# An antibody Fv against a Porphyromonas DUF4248 protein

The target is a DUF4248 domain-containing protein from Porphyromonas, possibly just one domain of it. Its site combines helices and loops rich in tyrosines and charged side chains.

Target sequence: MTQNQNTIQRQKAKYAVMTVKEVAVCYYPTYSPRYASQKFRRDIEEYPELKKALEAHGWQMNKRSFFPAHLDLLKQYLGAWDV

Starting Fv: VH: DVQLQESGPSLVKPSQTLSLTCSVTGDSVTSDAWSWIRKFPGNRLEYMGYVDDEGITNYNPSLKSRISITRDTSKNQYYLDLNSVTTEDTATYYCANGGFDYWGQGTLVTVSA VL: DIVLTQSPATLSVTPGNSVSLSCRASQSRPGILHWYQQKSHESPRLLIKYASRRNSGIPSRFSGSGSGTDFTLSINSVETEDFGMYFCQQEYKKGITFGGGTKLEIK

Here is the predicted structure of the unmutated complex.
């Protein structure tokens, strides 16, 4: 891959992946990042339809990151944080 | 099962400090964030602030000069201090966890001369 | 700041009939909108999370819908135990806000 394609891939990967904590603070901006992450993981655990959808796309509760397919599912079930 | 109970005075004079205690049972005060909410006459709810699992606080900006939320982990309690009260601070005060899925029964505090 | 406007302020209904309660946000935000019930002399109880997901133990006659700025709590076949106050609540950037409430009362 050329240098331009490598740079585009790294930029795309950075924008396409978010940590659980990064997403959690978007939903719960008034809490500390640590507590927001705890609360958000609990929300997923208590929402079986969302949890099953995430798992069907390769995510598990012990993962620290979401891929783009997971982010789309989160926005579908919980609402978009970036509107 | 988590239970929360408010305690403190029911009557406070203007310019004094309103001080309330929330006693937490069924969970450790270090395992969640803990909030104060009040309900004014006329049923308007106002979020006041929280203290989190690390002891870090966040306050409603409208109250930030007058409010303090603290905790005592050995007693499994957290506290509200609201300074310089006026009659406009008359409300029912609730403690609740960070997710607002557990609430105390509420305590009415009247601010009156 | 997000202002949550609930309507109507009071809703009178005969038990057995169905009702819808409105919550309108002043700005479009994430669908983190929750519904609470508060009966006389009780603390608030969480009914609906994320606009549409019933909390554990909440009867199926309660449902929520909506997105963006317009949200609805529906109660199918109101029971006498359902009378009381209903509040919507949202959290985003500017903190936690509650709607002004709707009082559901017997007709």
């Amino acid at each position: 891959m050329t240098q331009n394609q490598n740079t585009i891939q790294r930029q795309k990967a950075k924008y396409a992946v978010m940590t659980v904590k990064e997403v959690a603070v978007c939903y719960y901006p008034t809490y500390s990042p640590r507590y927001a992450s705890q609360k958000f993981r609990r929300d997923i655990e208590e929402y079986p339809e969302l949890k099953k959808a995430l798992e069907a796309h390769g995510w598990q509760m012990n993962k620290r990151s979401f891929f783009p397919a997971h982010l789309d599912l989160l926005k579908q079930y919980l609402g978009a944080w970036d509107v | 099962d988590v239970q929360l109970q408010e305690s403190g005075p029911s009557l406070v004079k203007p310019s004094q400090t309103l001080s309330l205690t929330c006693s937490v049972t069924g969970d450790s005060v270090t395992s969640d964030a803990w909030s104060w909410i009040r309900k004014f006459p006329g049923n308007r709810l106002e979020y006041m602030g929280y203290v989190d699992d690390e002891g870090i606080t966040n306050y409603n900006p409208s109250l930030k000069s007058r409010i303090s939320i603290t905790r005592d982990t050995s007693k499994n309690q957290y506290y509200l201090d609201l300074n310089s009260v006026t009659t406009e601070d008359t409300a029912t005060y609730y403690c609740a966890n960070g997710g607002f899925d557990y609430w105390g029964q509420g305590t009415l505090v009247t601010v009156s001369a | 700041d997000i202002v949550l406007t609930q309507s109507p302020a009071t809703l009178s209904v005969t038990p057995g009939n169905s009702v819808s309660l409105s919550c309108r946000a002043s700005q479009s935000r994430p669908g983190i909108l929750h519904w609470y019930q508060q009966k006389s002399h009780e603390s608030p109880r969480l009914l609906i999370k994320y606009a549409s997901r019933r909390n554990s133990g909440i009867p199926s006659r309660f449902s929520g819908s909506g997105s963006g700025t317009d949200f609805t709590l529906s109660i199918n076949s109101v029971e006498t135990e359902d009378f009381g106050m209903y509040f919507c609540q949202q959290e985003y950037k500017k903190g936690i806000t509650f709607g002004g409430g709707t009082k559901l009362e017997i007709k």

Numbering runs sequentially along each chain, not by an antibody scheme. Binder residues are marked heavy or light, and all others belong to the target. The structures and binding effects described here are computed estimates that experiments would have to confirm.

At the start, the heavy chain meets the T30–S32 loop and the helical residues R34 and Y35. The light chain covers Y27–T30, D43, E46, Y47 and the region from L78 to W81. Each variant is compared with the reference, the best design so far.

## Around Y35 and W81

The first variant is heavy D32M/G98I. Heavy D32 hydrogen-bonds to Y35 and rests against it, while the backbone of heavy G98 bonds to Y31. The pair is expected to reduce affinity and is dropped. The complex cannot be modelled reliably, so contacts offer no explanation, and neither mutation can be singled out.

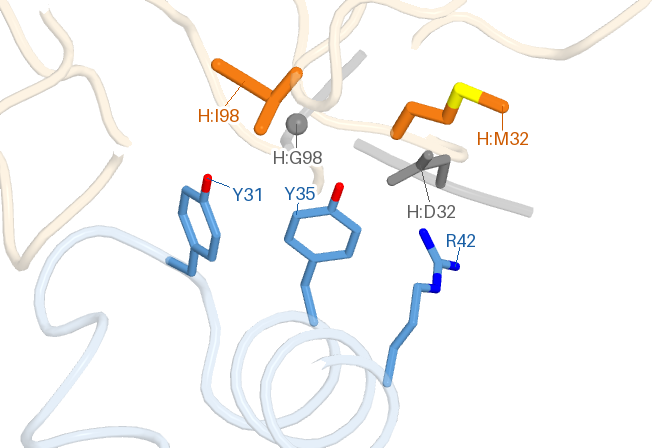
Heavy D32M/G98I near Y31, Y35 and R42, with old side chains gray, new ones orange and target residues blue. Only one of the repeated predictions is pictured each time, with dashes for its possible hydrogen bonds; the text goes by what most predictions agree on, which may be fewer bonds.

Light P30V replaces a proline lying against A80 and W81. Predicted affinity is essentially unchanged, and the starting design remains the reference. The valine finds no lasting partner and the pose shifts. New heavy-chain contacts with T30 and S32 may offset hydrogen bonds lost elsewhere.

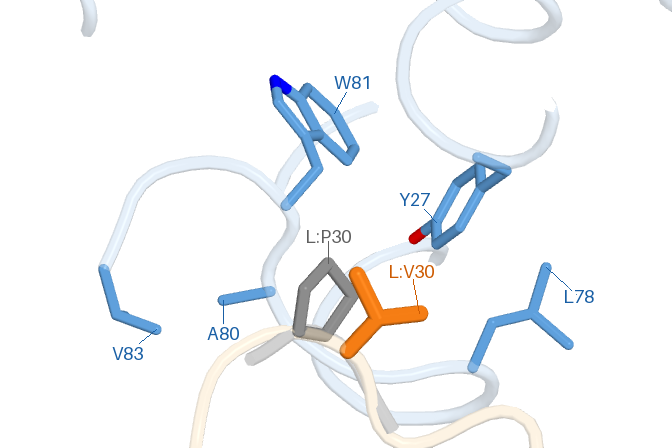
Light P30V with Y27, L78, A80, W81 and V83.

## Light CDR2 and the two CDR3 loops

In light R53V/I96F, the outgoing arginine bonds to the E46 backbone and leans on Y47, while the isoleucine only grazes T30 and Y31. This variant is predicted to bind much more tightly and becomes the reference. Light V53 keeps the Y47 contact, light F96 settles against T30 and Y31, and the light G95 backbone gains a bond to T30. Better nonpolar packing is a plausible cause, though the two contributions are not separated.

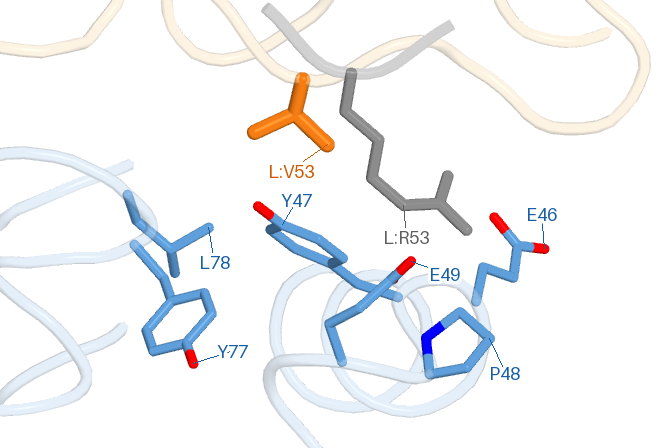
Light R53V beside E46, Y47, Y77 and L78.

Heavy S31R/G99D changes two residues whose backbones hydrogen-bond to Q38 and Y35, respectively. The combination is expected to enhance affinity, and both mutations carry forward. In a shifted pose, heavy D99 forms salt bridges with K39 and R42, whereas heavy R31 hardly reaches Q38. Pairing with two basic residues probably outweighs the aspartate's closeness to acidic E46, but neither mutation is tested alone.

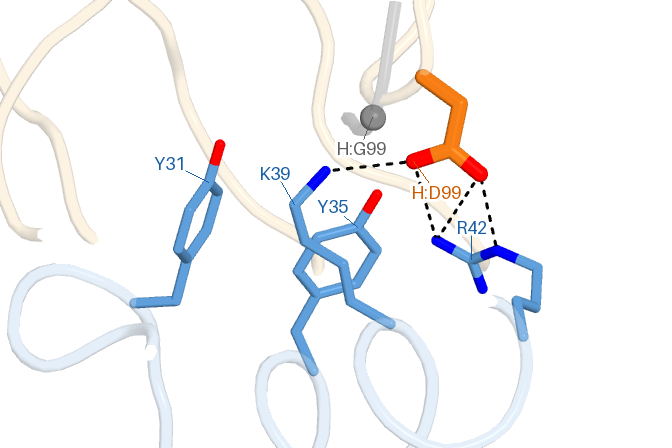
Heavy G99D with Y31, Y35, K39 and R42.

Light F96N removes a ring that, in the current pose, only brushes Y31. The mutation is predicted to be harmless but no help, so phenylalanine stays. Asparagine makes equally little contact, suggesting that the ring is dispensable in this background.

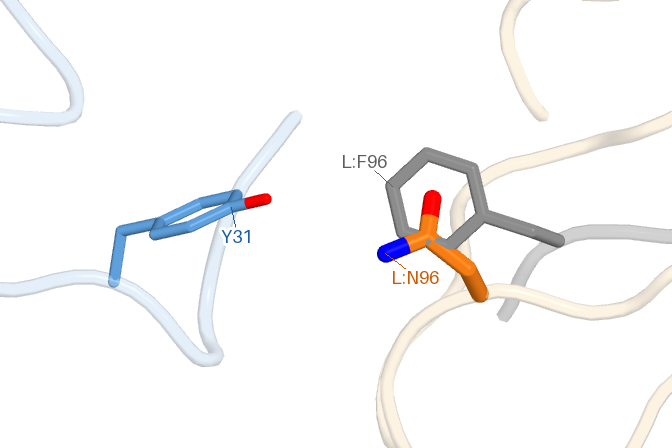
Light F96N next to Y31.

## The heavy chain along T30 to R42

Heavy D32W/E54Q replaces two acids: the aspartate bonded to Y35, and a glutamate that lies along S32 and R34 and pairs with the latter's charge. Binding is predicted to be far weaker, and the reference stands. The tryptophan contacts Y35 and R42, the glutamine almost loses R34, and the pose moves. Both added bulk and lost negative charge beside a basic helix could contribute.

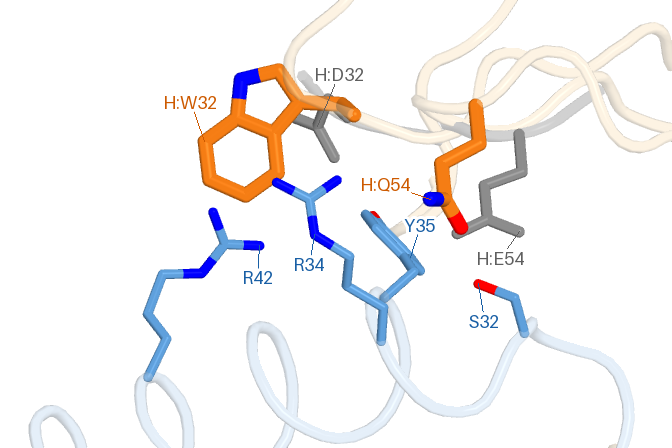
Heavy D32W/E54Q with S32, R34, Y35 and R42.

Next comes heavy Y50F/D99P. The tyrosine hydrogen-bonds to T30 and the T30–Y31 backbone, and the aspartate bridges K39 and R42. Together the mutations are expected to reduce affinity sharply, so neither is kept. Phenylalanine still meets Y31 and proline touches R42, but the hydroxyl and carboxylate are gone. Packing seems a poor substitute for their polar bonds, although the share of each is unknown.

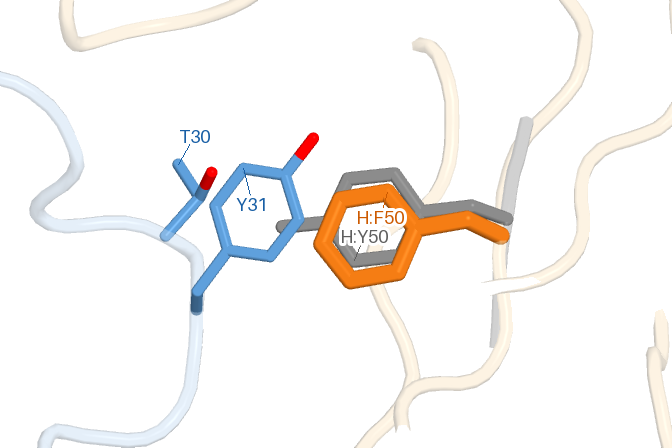
Heavy Y50F beside T30 and Y31.

## Light CDR1 near Y28 and L78

Heavy N58S accompanies light P30I/G31Y. In the reference, heavy N58 contacts T30, light P30 sits on G79, and light G31 skims Y47 and Y77. The set is predicted to be harmful and is discarded. Light I30 adds Y27, and light Y31 covers L78 and G79 with a backbone bond to L78, while heavy S58 nearly loses T30. The extra contacts leave the decline without a clear explanation.

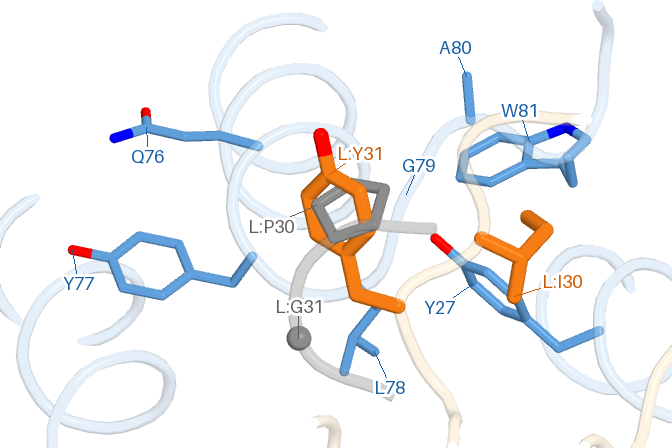
Light P30I/G31Y with Y27 and the stretch from Q76 to W81.

Light I32K puts a lysine where isoleucine rests on L78. Tighter binding is predicted, making this the new reference. The lysine retains L78, reaches Y28 and D43, and hydrogen-bonds to Y28. Its long carbon chain probably preserves the packing while its amine suits the polar, acidic surroundings.

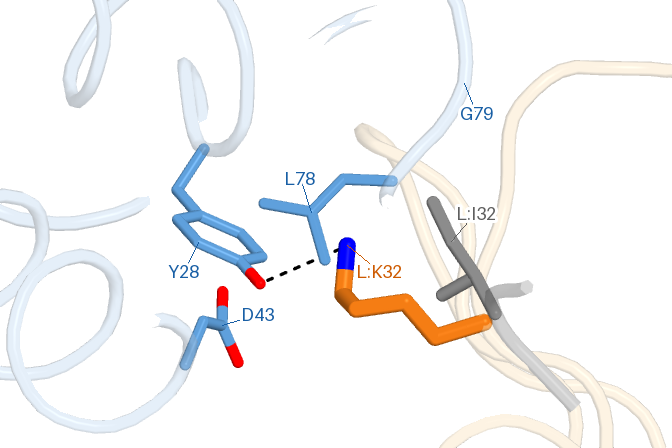
Light I32K among Y28, D43, L78 and G79.

## The D43 patch and the T30 loop

Light Y50S shortens a tyrosine that hydrogen-bonds to D43 and lies across D43, E46, Y47 and L78. A large loss of affinity is expected, and the reference is unchanged. Serine keeps only Y47. Light K32 gains a salt bridge to D43, apparently too little to replace the ring in this background.

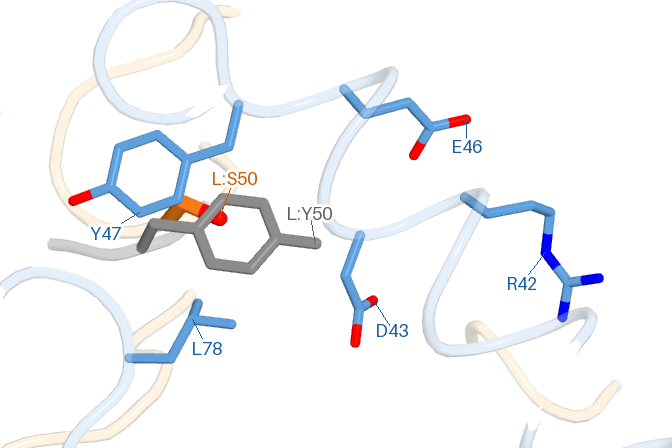
Light Y50S with D43, E46, Y47 and L78.

Light K94S alters a lysine in marginal contact with T30. It is predicted to be neutral and is not adopted. The serine stays just as peripheral. Elsewhere, light Y92 gains a bond to the V83 backbone and light K32 loses its packing against Y28, perhaps an even trade.

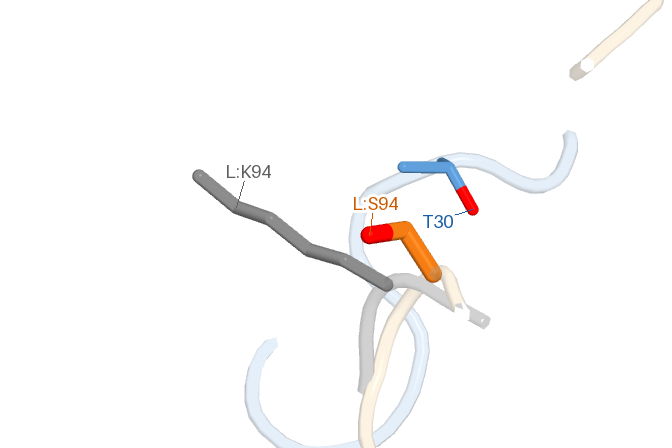
Light K94S near T30.

Heavy I56G, which removes a side chain resting on S32, now joins light Y50S/K94S at the D43 patch and the edge of T30. This variant is predicted to bind more weakly and is set aside. Light S94 bonds to T30 and meets Y31, but neither heavy G56 nor light S50 holds a stable contact, and light V53 leaves Y47. Lost packing is the likely cost.

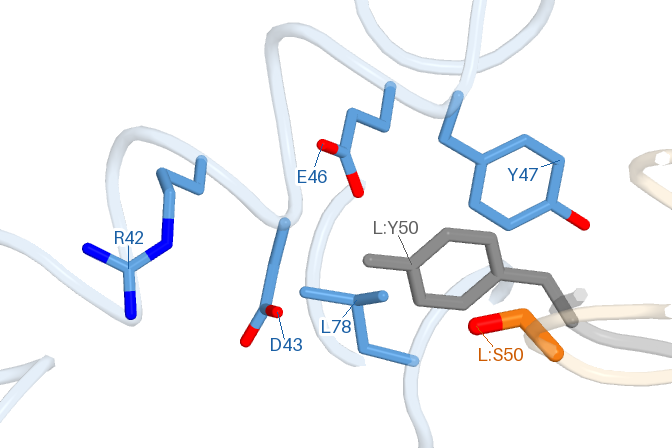
Light Y50S in the heavy I56G background, with D43, E46, Y47 and L78.

Heavy I56G with light K94S repeats the changes at S32 and T30 while retaining light Y50. Expected affinity is about level with the reference, which stays. The S32 contact disappears, and light S94 bonds to T30. The comparison points to light Y50S as the source of the previous variant's predicted loss.

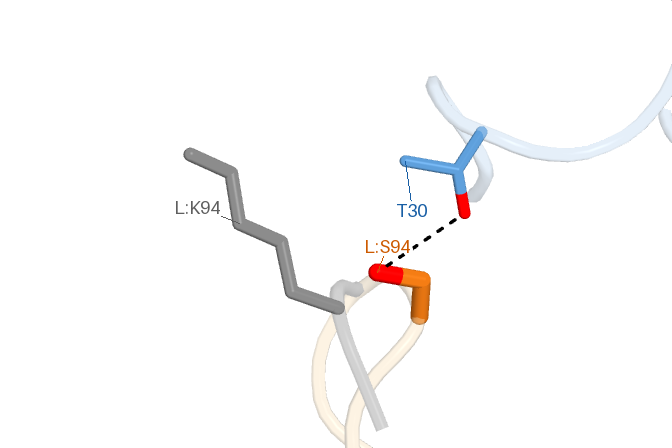
Light K94S in the heavy I56G background, beside T30.

## The CDR2 loops and their surroundings

Light R54L changes an arginine with no consistent target contact. No appreciable effect on affinity is predicted, and it is not kept. Leucine also stays clear of the target, which probably explains the tolerance.

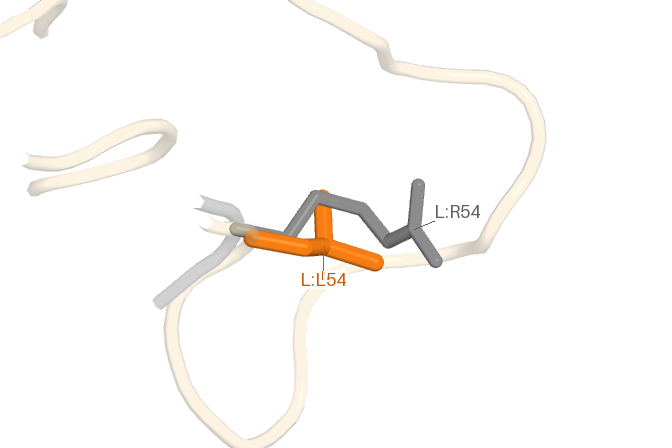
Light R54L, with no target residue near enough to draw.

Heavy I56R with light Y50N replaces the isoleucine on S32 and the tyrosine spanning D43, E46, Y47 and L78. The pair is predicted to be harmful and is dropped. Arginine maintains the S32 contact, but asparagine scarcely reaches D43 and E46. Light K32 pairs with D43, yet it loses packing on Y28, as does light V53 on Y47. Thinner light-chain packing may be responsible.

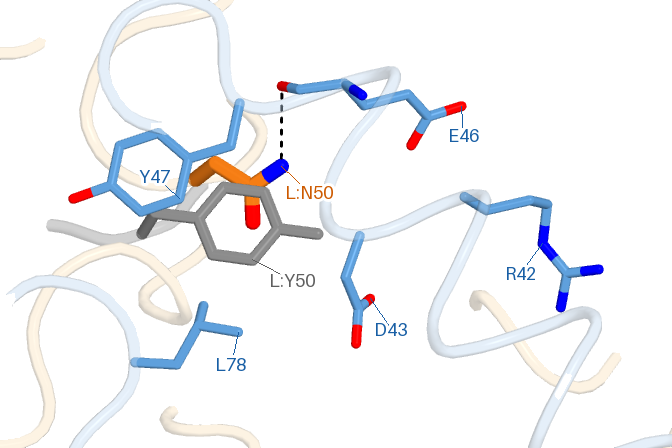
Light Y50N with D43, E46, Y47 and L78.

Heavy D53N neutralizes an aspartate that forms a salt bridge with R34, bonds to S32 and contacts Y35. Predicted binding is about the same, so aspartate remains. The amide keeps S32 and Y35 and adds a hydrogen bond to Q38. That bond, with new ones from heavy Y50 and heavy D52, may compensate for the missing charge pair.

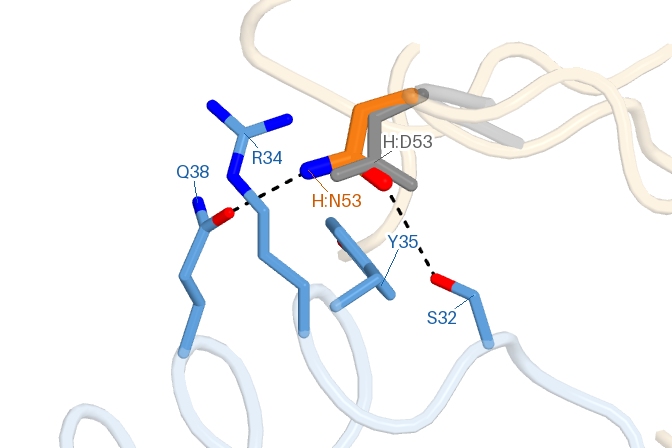
Heavy D53N among S32, R34, Y35 and Q38.

Light R29I/Y50S/K94S changes an arginine without a steady target partner, the tyrosine on the D43 patch and the lysine bordering T30. The combination is expected to enhance affinity and becomes the reference. Light I29 stays off the target, and both serines make only glancing contact.

The gains appear on the other chain: heavy D32 pairs with R42, heavy D53 bonds to Q38, and the heavy G98 backbone bonds to K39, while some contacts with T30–S32 are lost. Light R29I might alter loop shape or how the Fv sits, making the tyrosine unnecessary. It is never tested alone, however, so the credit belongs to the combination.

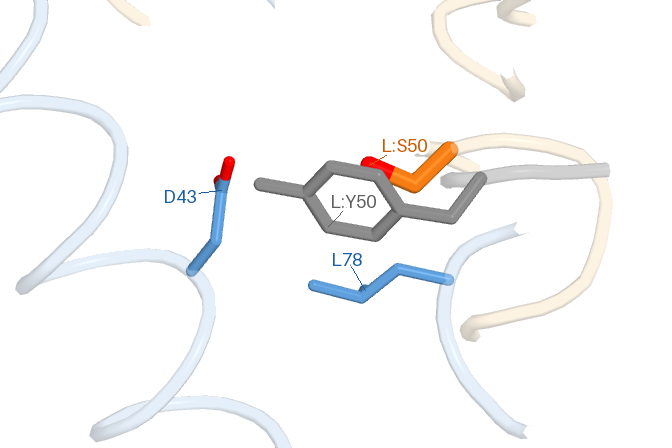
Light Y50S near D43 and L78, with the previous binder overlaid on the new pose.

## The whole interface

The best design carries heavy S31R/G99D and light R29I/I32K/Y50S/R53V/K94S/I96F. It is predicted to bind far more tightly than the start, and its interface is modelled with confidence.

Final Fv: VH: DVQLQESGPSLVKPSQTLSLTCSVTGDSVTRDAWSWIRKFPGNRLEYMGYVDDEGITNYNPSLKSRISITRDTSKNQYYLDLNSVTTEDTATYYCANGDFDYWGQGTLVTVSA VL: DIVLTQSPATLSVTPGNSVSLSCRASQSIPGKLHWYQQKSHESPRLLIKSASVRNSGIPSRFSGSGSGTDFTLSINSVETEDFGMYFCQQEYKSGFTFGGGTKLEIK

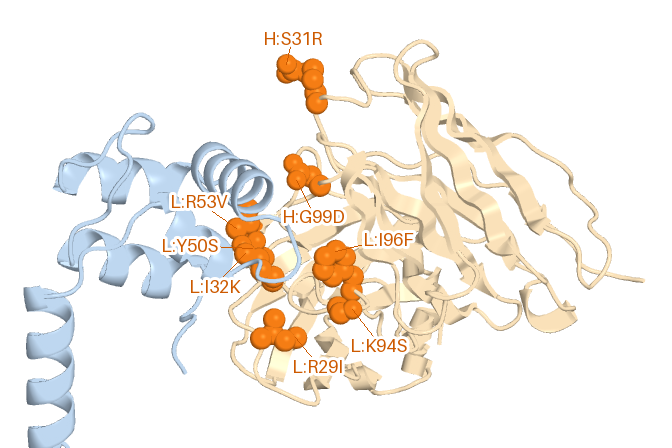
The final complex, with the target pale blue, the binder pale orange and side chains that differ from the start as orange spheres.

The predictions favor acidic side chains facing the target's basic helix. Heavy D99 pairs with K39 and R42, heavy D32 with R42, and light E91 with K39. Heavy D53 pairs with R34, though an amide serves about as well there. The neighboring acids call for the opposite charge, with light K32 at D43 and light K49 at E46.

Around these charges, the favored design has heavy Y50 bonding to the T30 backbone, a compact nonpolar light V53 on Y47, and light P30 and light Y92 against Y27. Light positions 54, 94 and 96 tolerate the substitutions tried, as does light 30 with valine.

The predictions disfavor the combinations that put nonpolar residues at heavy 32 or heavy 99, and the one that enlarges light 30 and light 31. They also argue against shrinking light Y50 in isolation: a small residue there is predicted to be helpful only as part of light R29I/Y50S/K94S.